# Reading the interface between a minibinder and ribosomal protein bL21

The surface that this binder covers is a patch of strands and adjoining loops, where phenylalanine, valine and isoleucine side chains lie alongside asparagines, a glutamine and a lysine. It belongs to large ribosomal subunit protein bL21 from Ehrlichia canis.

Target sequence: MFAVVETGGKQYKVKEQDVIRIEKLNASVGEEVTLSNVIALTDVNNNIVFTQSATVTASVLEQCRNDKIIIFKKKRRKNYRRKNGHRQYMTVLRVIKINNME

Starting minibinder, 89 residues: HYNIEGMTKAELRRLIRTYIRQIRVLTQIIIMLREDLRDARQDLRENPEDAREIRQEIREIIQEIKITKQQKKDTKQDLKDAKRKLRNL

Here is the predicted structure of the unmutated complex.
Amino acid sequence: MFAVVETGGKQYKVKEQDVIRIEKLNASVGEEVTLSNVIALTDVNNNIVFTQSATVTASVLEQCRNDKIIIFKKKRRKNYRRKNGHRQYMTVLRVIKINNME
Amino acid sequence: HYNIEGMTKAELRRLIRTYIRQIRVLTQIIIMLREDLRDARQDLRENPEDAREIRQEIREIIQEIKITKQQKKDTKQDLKDAKRKLRNL
Repeated sequence: MFAVVETGGKQYKVKEQDVIRIEKLNASVGEEVTLSNVIALTDVNNNIVFTQSATVTASVLEQCRNDKIIIFKKKRRKNYRRKNGHRQYMTVLRVIKINNME
Repeated sequence: HYNIEGMTKAELRRLIRTYIRQIRVLTQIIIMLREDLRDARQDLRENPEDAREIRQEIREIIQEIKITKQQKKDTKQDLKDAKRKLRNL
């Protein structure tokens, strides 16, 4: 089961226990936050449902600044590259729960 | 999804925009799933001791891609039908 969350103009495919890096949220490390802009999720048959009533609960792992580096989530080949140095503040979250109200 | 008989032009235009947005999201989901599949296949090569679990993950990703591709195809057909209806009003 996964959901697609939109935040900071970007879409993220998430499932429970995923770690994601998103545009900065004003929250403290260890705080639970709710992402309310869930644009799609899977139903029991793995069909994509477009909904506005779902939310994602996550905890804040880290508040950091993007230094144009690093895929946090998976091992990469030697061909991994950096972007030019656009500075952006980022929040690292662990997904706790996908809440589907309908 | 929607019964388009009896819709006004404004309703049809709104539905068309909705289908376009849904196709865009479905396309992005397929891209993310293909990326997950590539990573899972690499994990299988690097971690043969976990092969049973990784092969199961691969099968699940492949099935999710199939389902999502079919849904995208169906939504594209719905979009074509809505555009045809709008043109004929």

On the binder's first helix, Gln22, Val25 and Leu26 gather around target Phe50, while Ile29 meets target Phe2, Val4 and Ile48. Met32 and Leu33 rest against target Lys13, with which Asp36 forms a salt bridge. On the second helix, Ile67 touches target Asn46 and Asn47, and Gln71 hydrogen-bonds to the backbone of target Ile48.

Every structure and effect on binding here is computed, not measured. Each design makes substitutions in the best binder so far, called the template, and is compared with it.

## Gln22 to Trp, Glu46 to Asn

What happens when the first helix gains a tryptophan and gives up an acid?

Prediction: The design scores below the template. Trp22 lies against target Phe50 as glutamine did, and position 46 has no lasting contact in either form. The binder shifts and adds contacts, including a salt bridge from Arg21 to target Glu6, so extra contacts need not mean a better design.

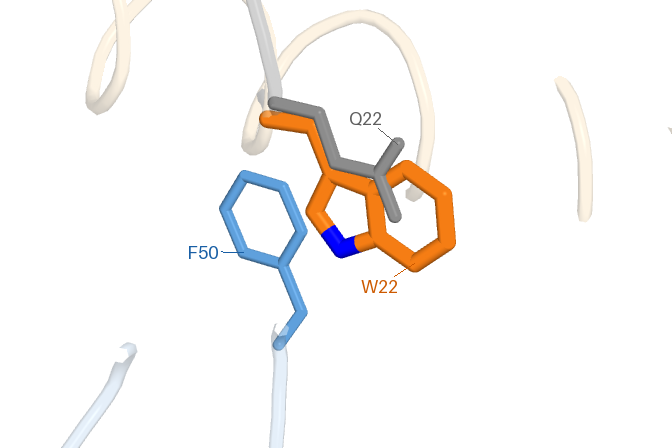
Gln22 to Trp beside target Phe50, with the old side chain gray, the new one orange and target residues blue. These views use one predicted model apiece and draw its polar contacts as dashes; the discussion ignores those that don't recur across predictions.

## Gln28 to Ser, Met32 to His

How do serine and histidine fare midway along the first helix?

Prediction: Predicted affinity falls sharply. In the template, Gln28 grazes target Gln11 and Met32 leans on target Lys13, but the new binder cannot be placed reliably. Histidine may suit the lysine's hydrocarbon stem less well than methionine, though serine could share the blame.

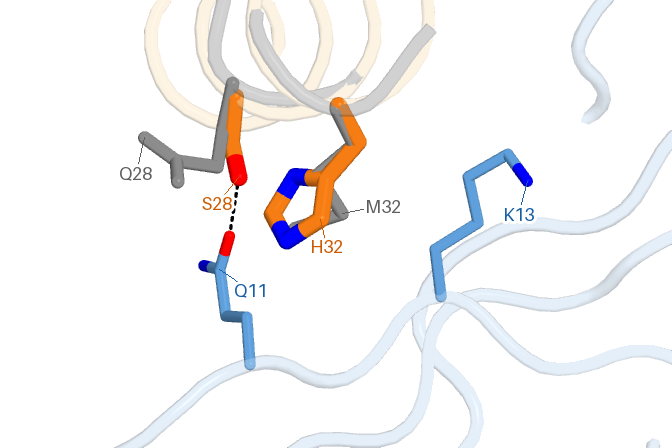
Met32 to His and Gln28 to Ser, with target Gln11 and Lys13.

## Asp39 to Trp, Thr68 to Trp

What does a new tryptophan on each helix bring?

Prediction: A large predicted loss. Asp39 had no stable partner and Thr68 only brushed target Ile48, yet the binding arrangement becomes uncertain. Perhaps the original fit cannot accommodate so much bulk.

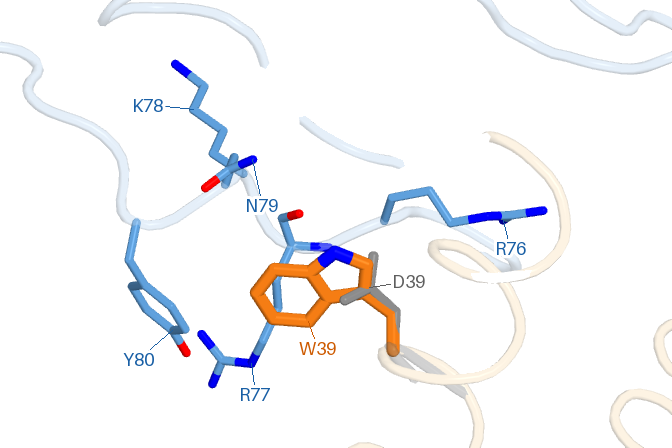
Asp39 to Trp near target Arg76 through Tyr80, with the old binder overlaid on the new pose.

## Gln22 to Lys, Asp36 to Tyr, Ile67 to Thr

Suppose the first helix gains a base and loses an acid, while the second takes a threonine. What follows?

Prediction: The design scores far below the template and finds no convincing placement. The substitutions remove the acid that paired with target Lys13 and alter residues that touched target Phe50, Asn46 and Asn47. Any of these could matter.

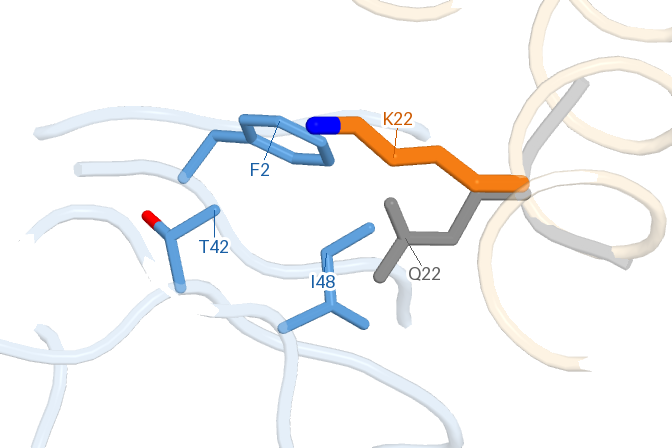
Gln22 to Lys with target Phe2, Thr42 and Ile48, the old binder superimposed on the new pose.

## Gln22 to Val, Asp39 to Gln

What about a branched side chain at 22 and a neutral one at 39?

Prediction: Predicted affinity falls steeply, and the binder's position is left in doubt. Of the two original residues, only Gln22 held a steady contact, with target Phe50. Valine is shorter and less suited to helices, making it a plausible but unproven cause.

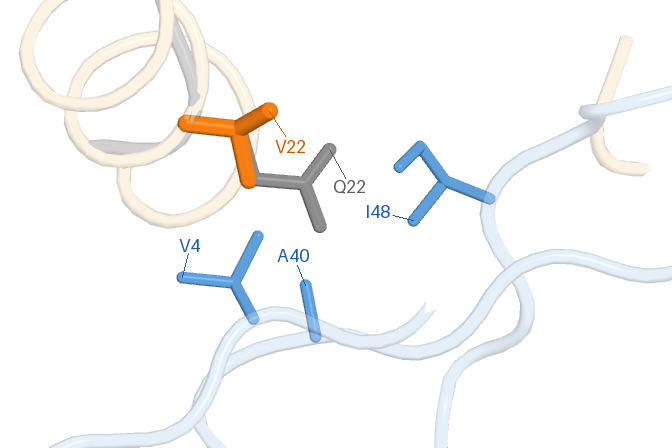
Gln22 to Val with target Val4, Ala40 and Ile48, the old binder laid over the new pose.

## Gln22 to Arg, Met32 to Phe

How does the first helix do with an arginine and an aromatic ring?

Prediction: A slight predicted gain, and this design becomes the template. Arg22 keeps the contact with target Phe50, while Phe32 reaches target Tyr12 as well as Lys13. Binder Glu64 and Gln71 also pick up target Asn46 and Asn47, respectively. The broad ring may cover this surface better, but neither substitution is tested alone.

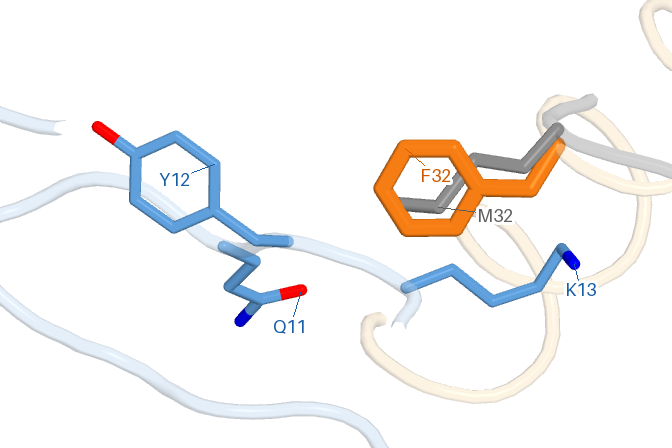
Met32 to Phe with target Gln11, Tyr12 and Lys13.

## Arg14 to Gln, Gln28 to Asn

What comes of removing a charge and shortening an amide on the first helix?

Prediction: Predicted affinity falls. Asn28 turns a glancing contact with target Gln11 into a hydrogen bond, and position 14 stays out of steady contact. Binder Leu33 gains target Lys13, while Ile67 loses target Asn47. These mixed changes do not clearly explain the loss.

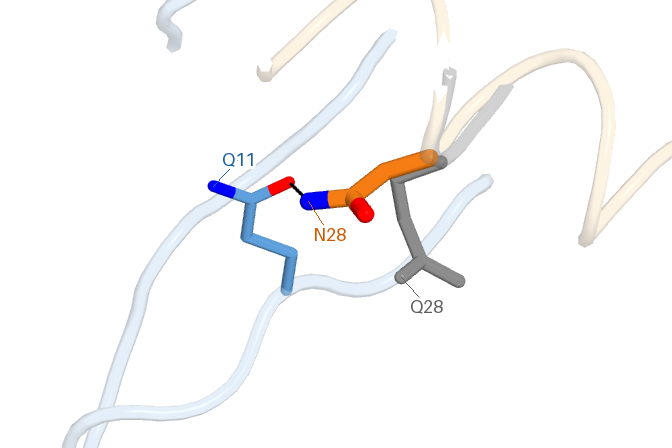
Gln28 to Asn beside target Gln11.

## Arg22 to Trp, Phe32 to Glu, Ile67 to Tyr

What if rings go to 22 and 67, and an acid to 32?

Prediction: The result scores far below the template, with no dependable pose. Glutamate might seem a natural partner for target Lys13, but it replaces the ring that covered that residue and Tyr12. Crowding at the other two positions is also possible.

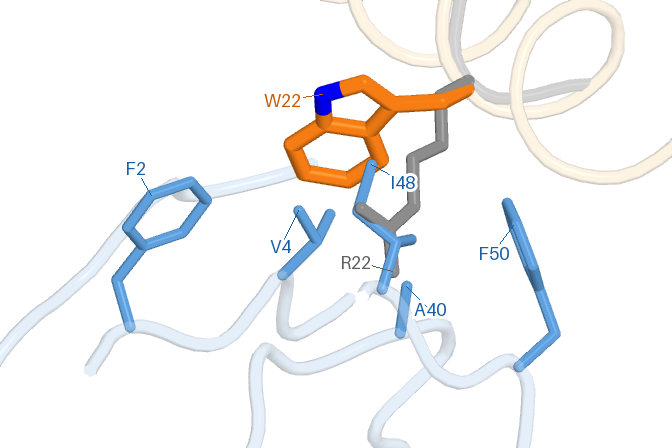
Arg22 to Trp with target Phe2, Ile48 and Phe50, the old binder overlaid on the new pose.

## Leu26 to Phe, Gln28 to Asn, Glu64 to Gln

How does Asn28 fare alongside a nearby ring and a neutralized acid on the second helix?

Prediction: Predicted affinity rises, and all three substitutions enter the template. Phe26 covers target Ile48 and Phe50 as leucine did, and Asn28 again bonds to target Gln11. Gln64 stays against target Phe2 and adds a hydrogen bond to the backbone of target Asn46; an amide can donate such a bond, whereas a carboxylate cannot. Since Asn28 also appears in a losing design, the other two seem likelier contributors.

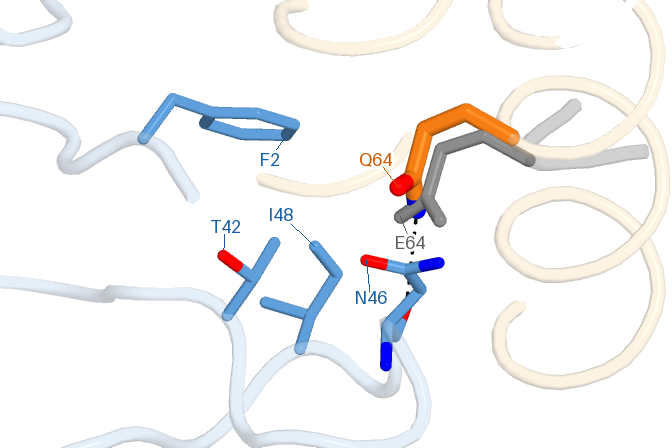
Glu64 to Gln with target Phe2, Thr42, Asn46 and Ile48.

## Arg14 to Gln, Asp74 to Glu

Does it matter if the first helix loses a charge and an acid on the second grows longer?

Prediction: Predicted affinity is about unchanged, so the template stays. Neither position engages the target steadily before or after, which probably explains the indifference.

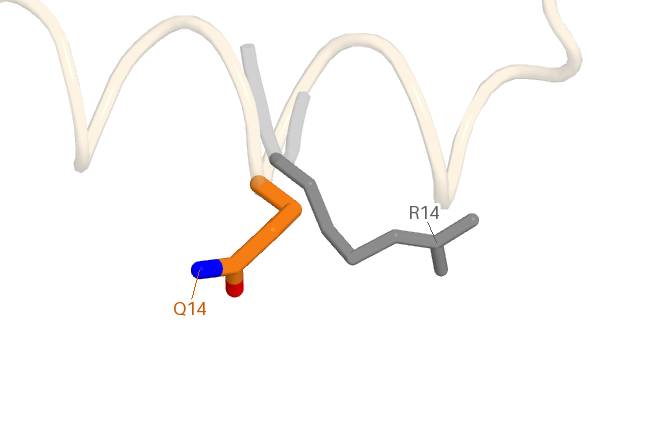
Arg14 to Gln, with no target residue near enough to draw.

## Thr18 to Ile, Glu49 to Gln, Glu60 to Asp

What do substitutions spread over both helices and their connecting loop do?

Prediction: The design scores about level with the template and is set aside. None of these positions holds a contact in either form. Elsewhere, a new salt bridge from Arg21 to target Glu6 may offset the packing lost by binder Phe32 and Leu33.

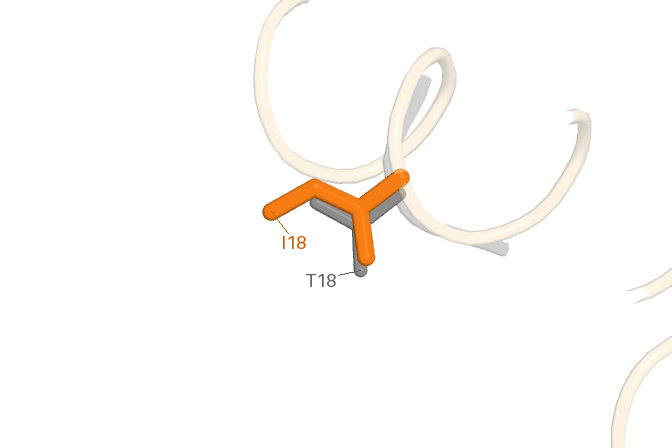
Thr18 to Ile, with no target residue within drawing range.

## Arg22 to Gln, Phe26 to Leu, Thr68 to Val

What if two starting residues return and the second helix takes a valine?

Prediction: There is no clear predicted change, and the template stands. Gln22 and Leu26 keep the same partners, Val68 sits more fully against target Ile48, and binder Phe32 and Gln71 shed some contacts. The ring at 26 appears dispensable, at least in this company.

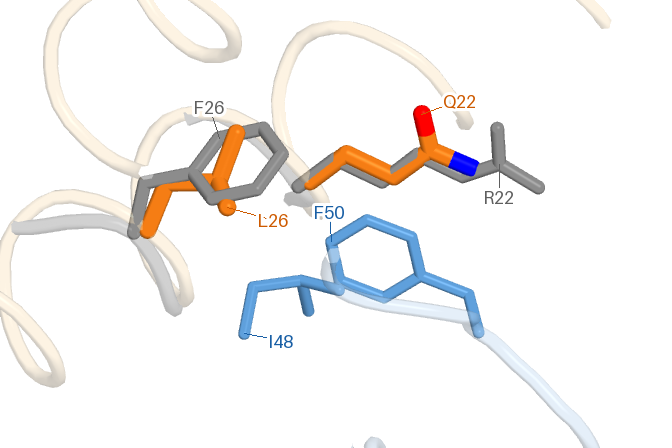
Phe26 to Leu and Arg22 to Gln, with target Ile48 and Phe50.

## Val25 to Lys, Ile67 to His, Gln71 to Thr

How does the binder respond when two hydrophobic residues turn polar and position 71 shortens?

Prediction: The predicted loss is large, and no trustworthy complex emerges. Val25 sat against target Ile39 and Phe50, where burying a charge would probably be costly. Threonine may also be too short to reach the backbone of target Ile48, and the effect of His67 cannot be separated from either.

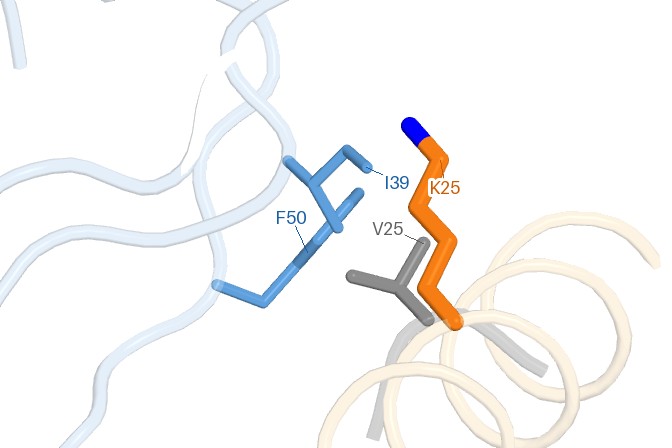
Val25 to Lys with target Ile39 and Phe50, the old binder superimposed on the new pose.

## Arg14 to Gln, Arg22 to Gln, Gln64 to Met

What follows when two arginines become glutamines and methionine takes position 64?

Prediction: This design scores below the template. Position 14 still lacks a partner, and Gln22 keeps target Phe50. Met64 touches target Phe2 and Asn46 but gives up the backbone hydrogen bond, a possible cost when no new packing replaces it.

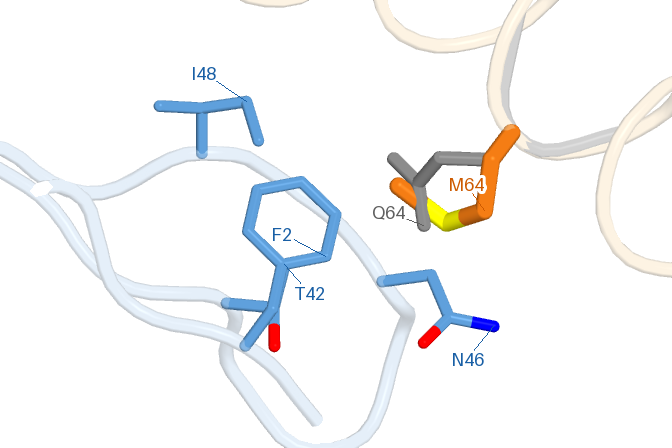
Gln64 to Met with target Phe2, Thr42, Asn46 and Ile48.

## Arg22 to Gln, Val25 to Leu, Phe32 to Trp

Where do larger hydrophobic residues at 25 and 32 lead, together with Gln22?

Prediction: Predicted affinity holds roughly steady, and the template is retained. Gln22 stays on target Phe50, and both Leu25 and Trp32 reach target Val4. However, position 32 loses target Tyr12 and Asn28 loses its bond to target Gln11, so the changes may cancel.

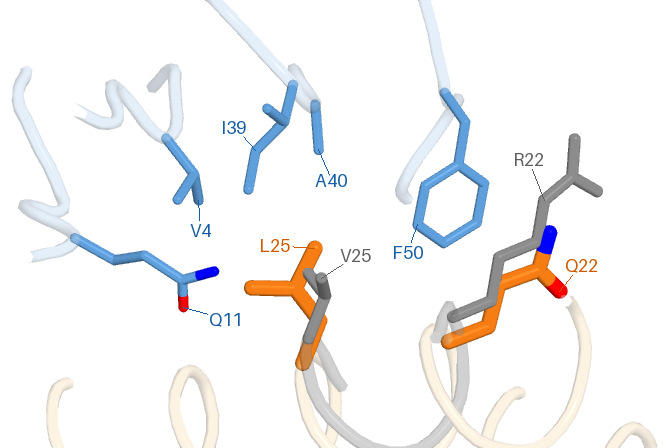
Val25 to Leu and Arg22 to Gln, with target Val4, Ile39 and Phe50.

## Arg22 to Ile, Asp36 to Gln

What is the effect of isoleucine at 22 and an amide in place of the acid at 36?

Prediction: Predicted affinity falls a long way, and the docking becomes unreliable. Glutamine cannot reproduce the salt bridge to target Lys13. Isoleucine, replacing an arginine that lay on target Phe50, branches near the backbone like the earlier valine. Either could be responsible.

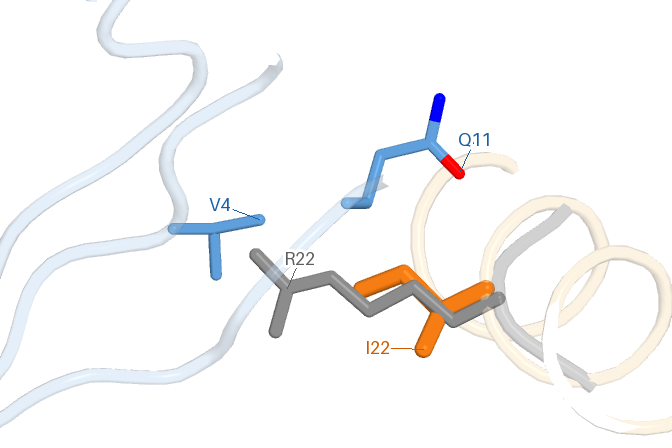
Arg22 to Ile with target Val4 and Gln11, the old binder laid over the new pose.

## Arg22 to Gln, Phe32 to Met, Gln64 to Met

How does Gln22 combine with a new methionine on each helix?

Prediction: The design roughly ties with the template and is not adopted. Gln22 keeps target Phe50, and Met32 keeps target Tyr12 and Lys13 but not Gln11. Met64 again lacks the backbone bond, yet here it also reaches target Thr42 and Ile48, which may compensate.

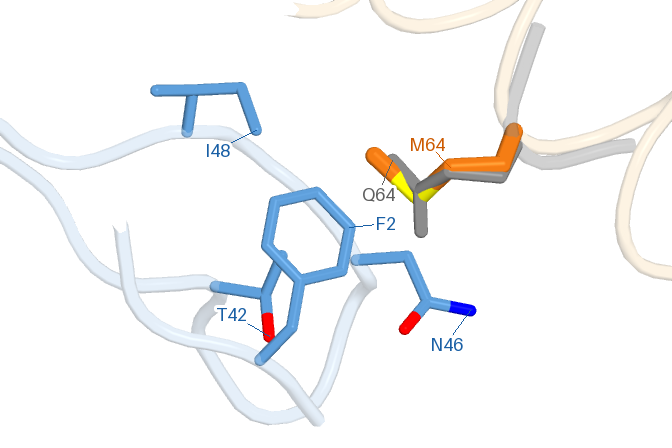
Gln64 to Met among target Phe2, Thr42, Asn46 and Ile48.

## Arg22 to Gln, Asn28 to Leu

What if Gln22 comes with a hydrophobic side chain at 28?

Prediction: The design scores slightly above the template and replaces it. Gln22 maintains the contact with target Phe50, while Leu28 trades the hydrogen bond to target Gln11 for packing against it. Leucine favors helices more than asparagine does, and an exposed hydrogen bond competes with water, so the trade may help, although it is not tested alone.

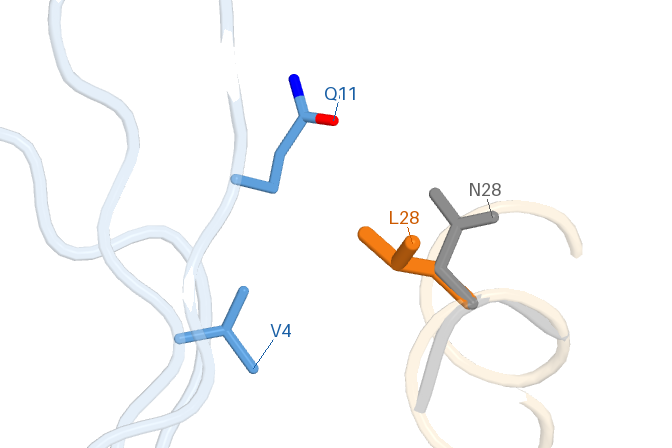
Asn28 to Leu with target Val4 and Gln11, the old binder overlaid on the new pose.

## Gln64 to Met, Gln71 to Tyr

What happens when two glutamines on the second helix give way to less polar residues?

Prediction: A predicted loss. Tyr71 keeps the bond to the backbone of target Ile48 and adds one to target Asn47. Met64 reaches target Ile48 but loses its own backbone bond, and binder Thr68 gains that isoleucine as Ile29 loses it. The missing bond and rearranged packing may outweigh the additions.

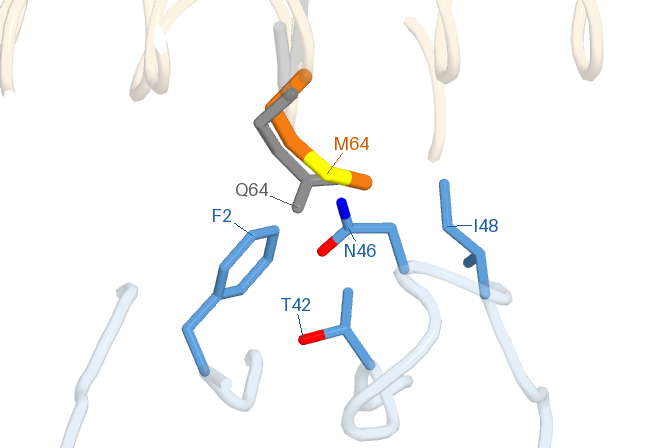
Gln64 to Met beside target Phe2, Thr42, Asn46 and Ile48.

## What this surface asks of a binder

The best design is the template produced by Arg22 to Gln with Asn28 to Leu. Its predicted affinity is far above that of the start, and its interface is modelled with confidence. It carries Leu26 to Phe, Gln28 to Leu, Met32 to Phe and Glu64 to Gln, with position 22 back at glutamine.

Final sequence: HYNIEGMTKAELRRLIRTYIRQIRVFTLIIIFLREDLRDARQDLRENPEDAREIRQEIREIIQQIKITKQQKKDTKQDLKDAKRKLRNL

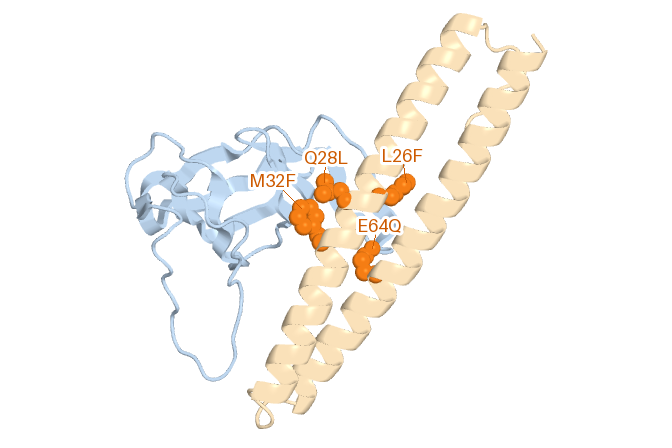
The final complex, with the target pale blue, the binder pale orange and side chains that differ from the start as orange spheres.

The predictions favor hydrophobic side chains at binder positions 25, 26 and 29, covering target Phe2, Val4, Ile39, Ile48 and Phe50. Beside these, they favor leucine at 28 against target Gln11, an aromatic residue or methionine at 32 against target Lys13, and Asp36 to pair with that lysine. Glutamine or arginine suits position 22. On the second helix, the preferred arrangement keeps Ile67 against target Asn46 and Asn47, flanked by Gln64 and Gln71 bonding to the target's backbone.

Designs fare poorly in the predictions when they put polar or charged residues at 25 or 32, replace Asp36 or Ile67, place valine, isoleucine or tryptophan at 22, or add tryptophans at both 39 and 68. Because those substitutions all arrive in combinations, each is a reason for caution and none is an established cause.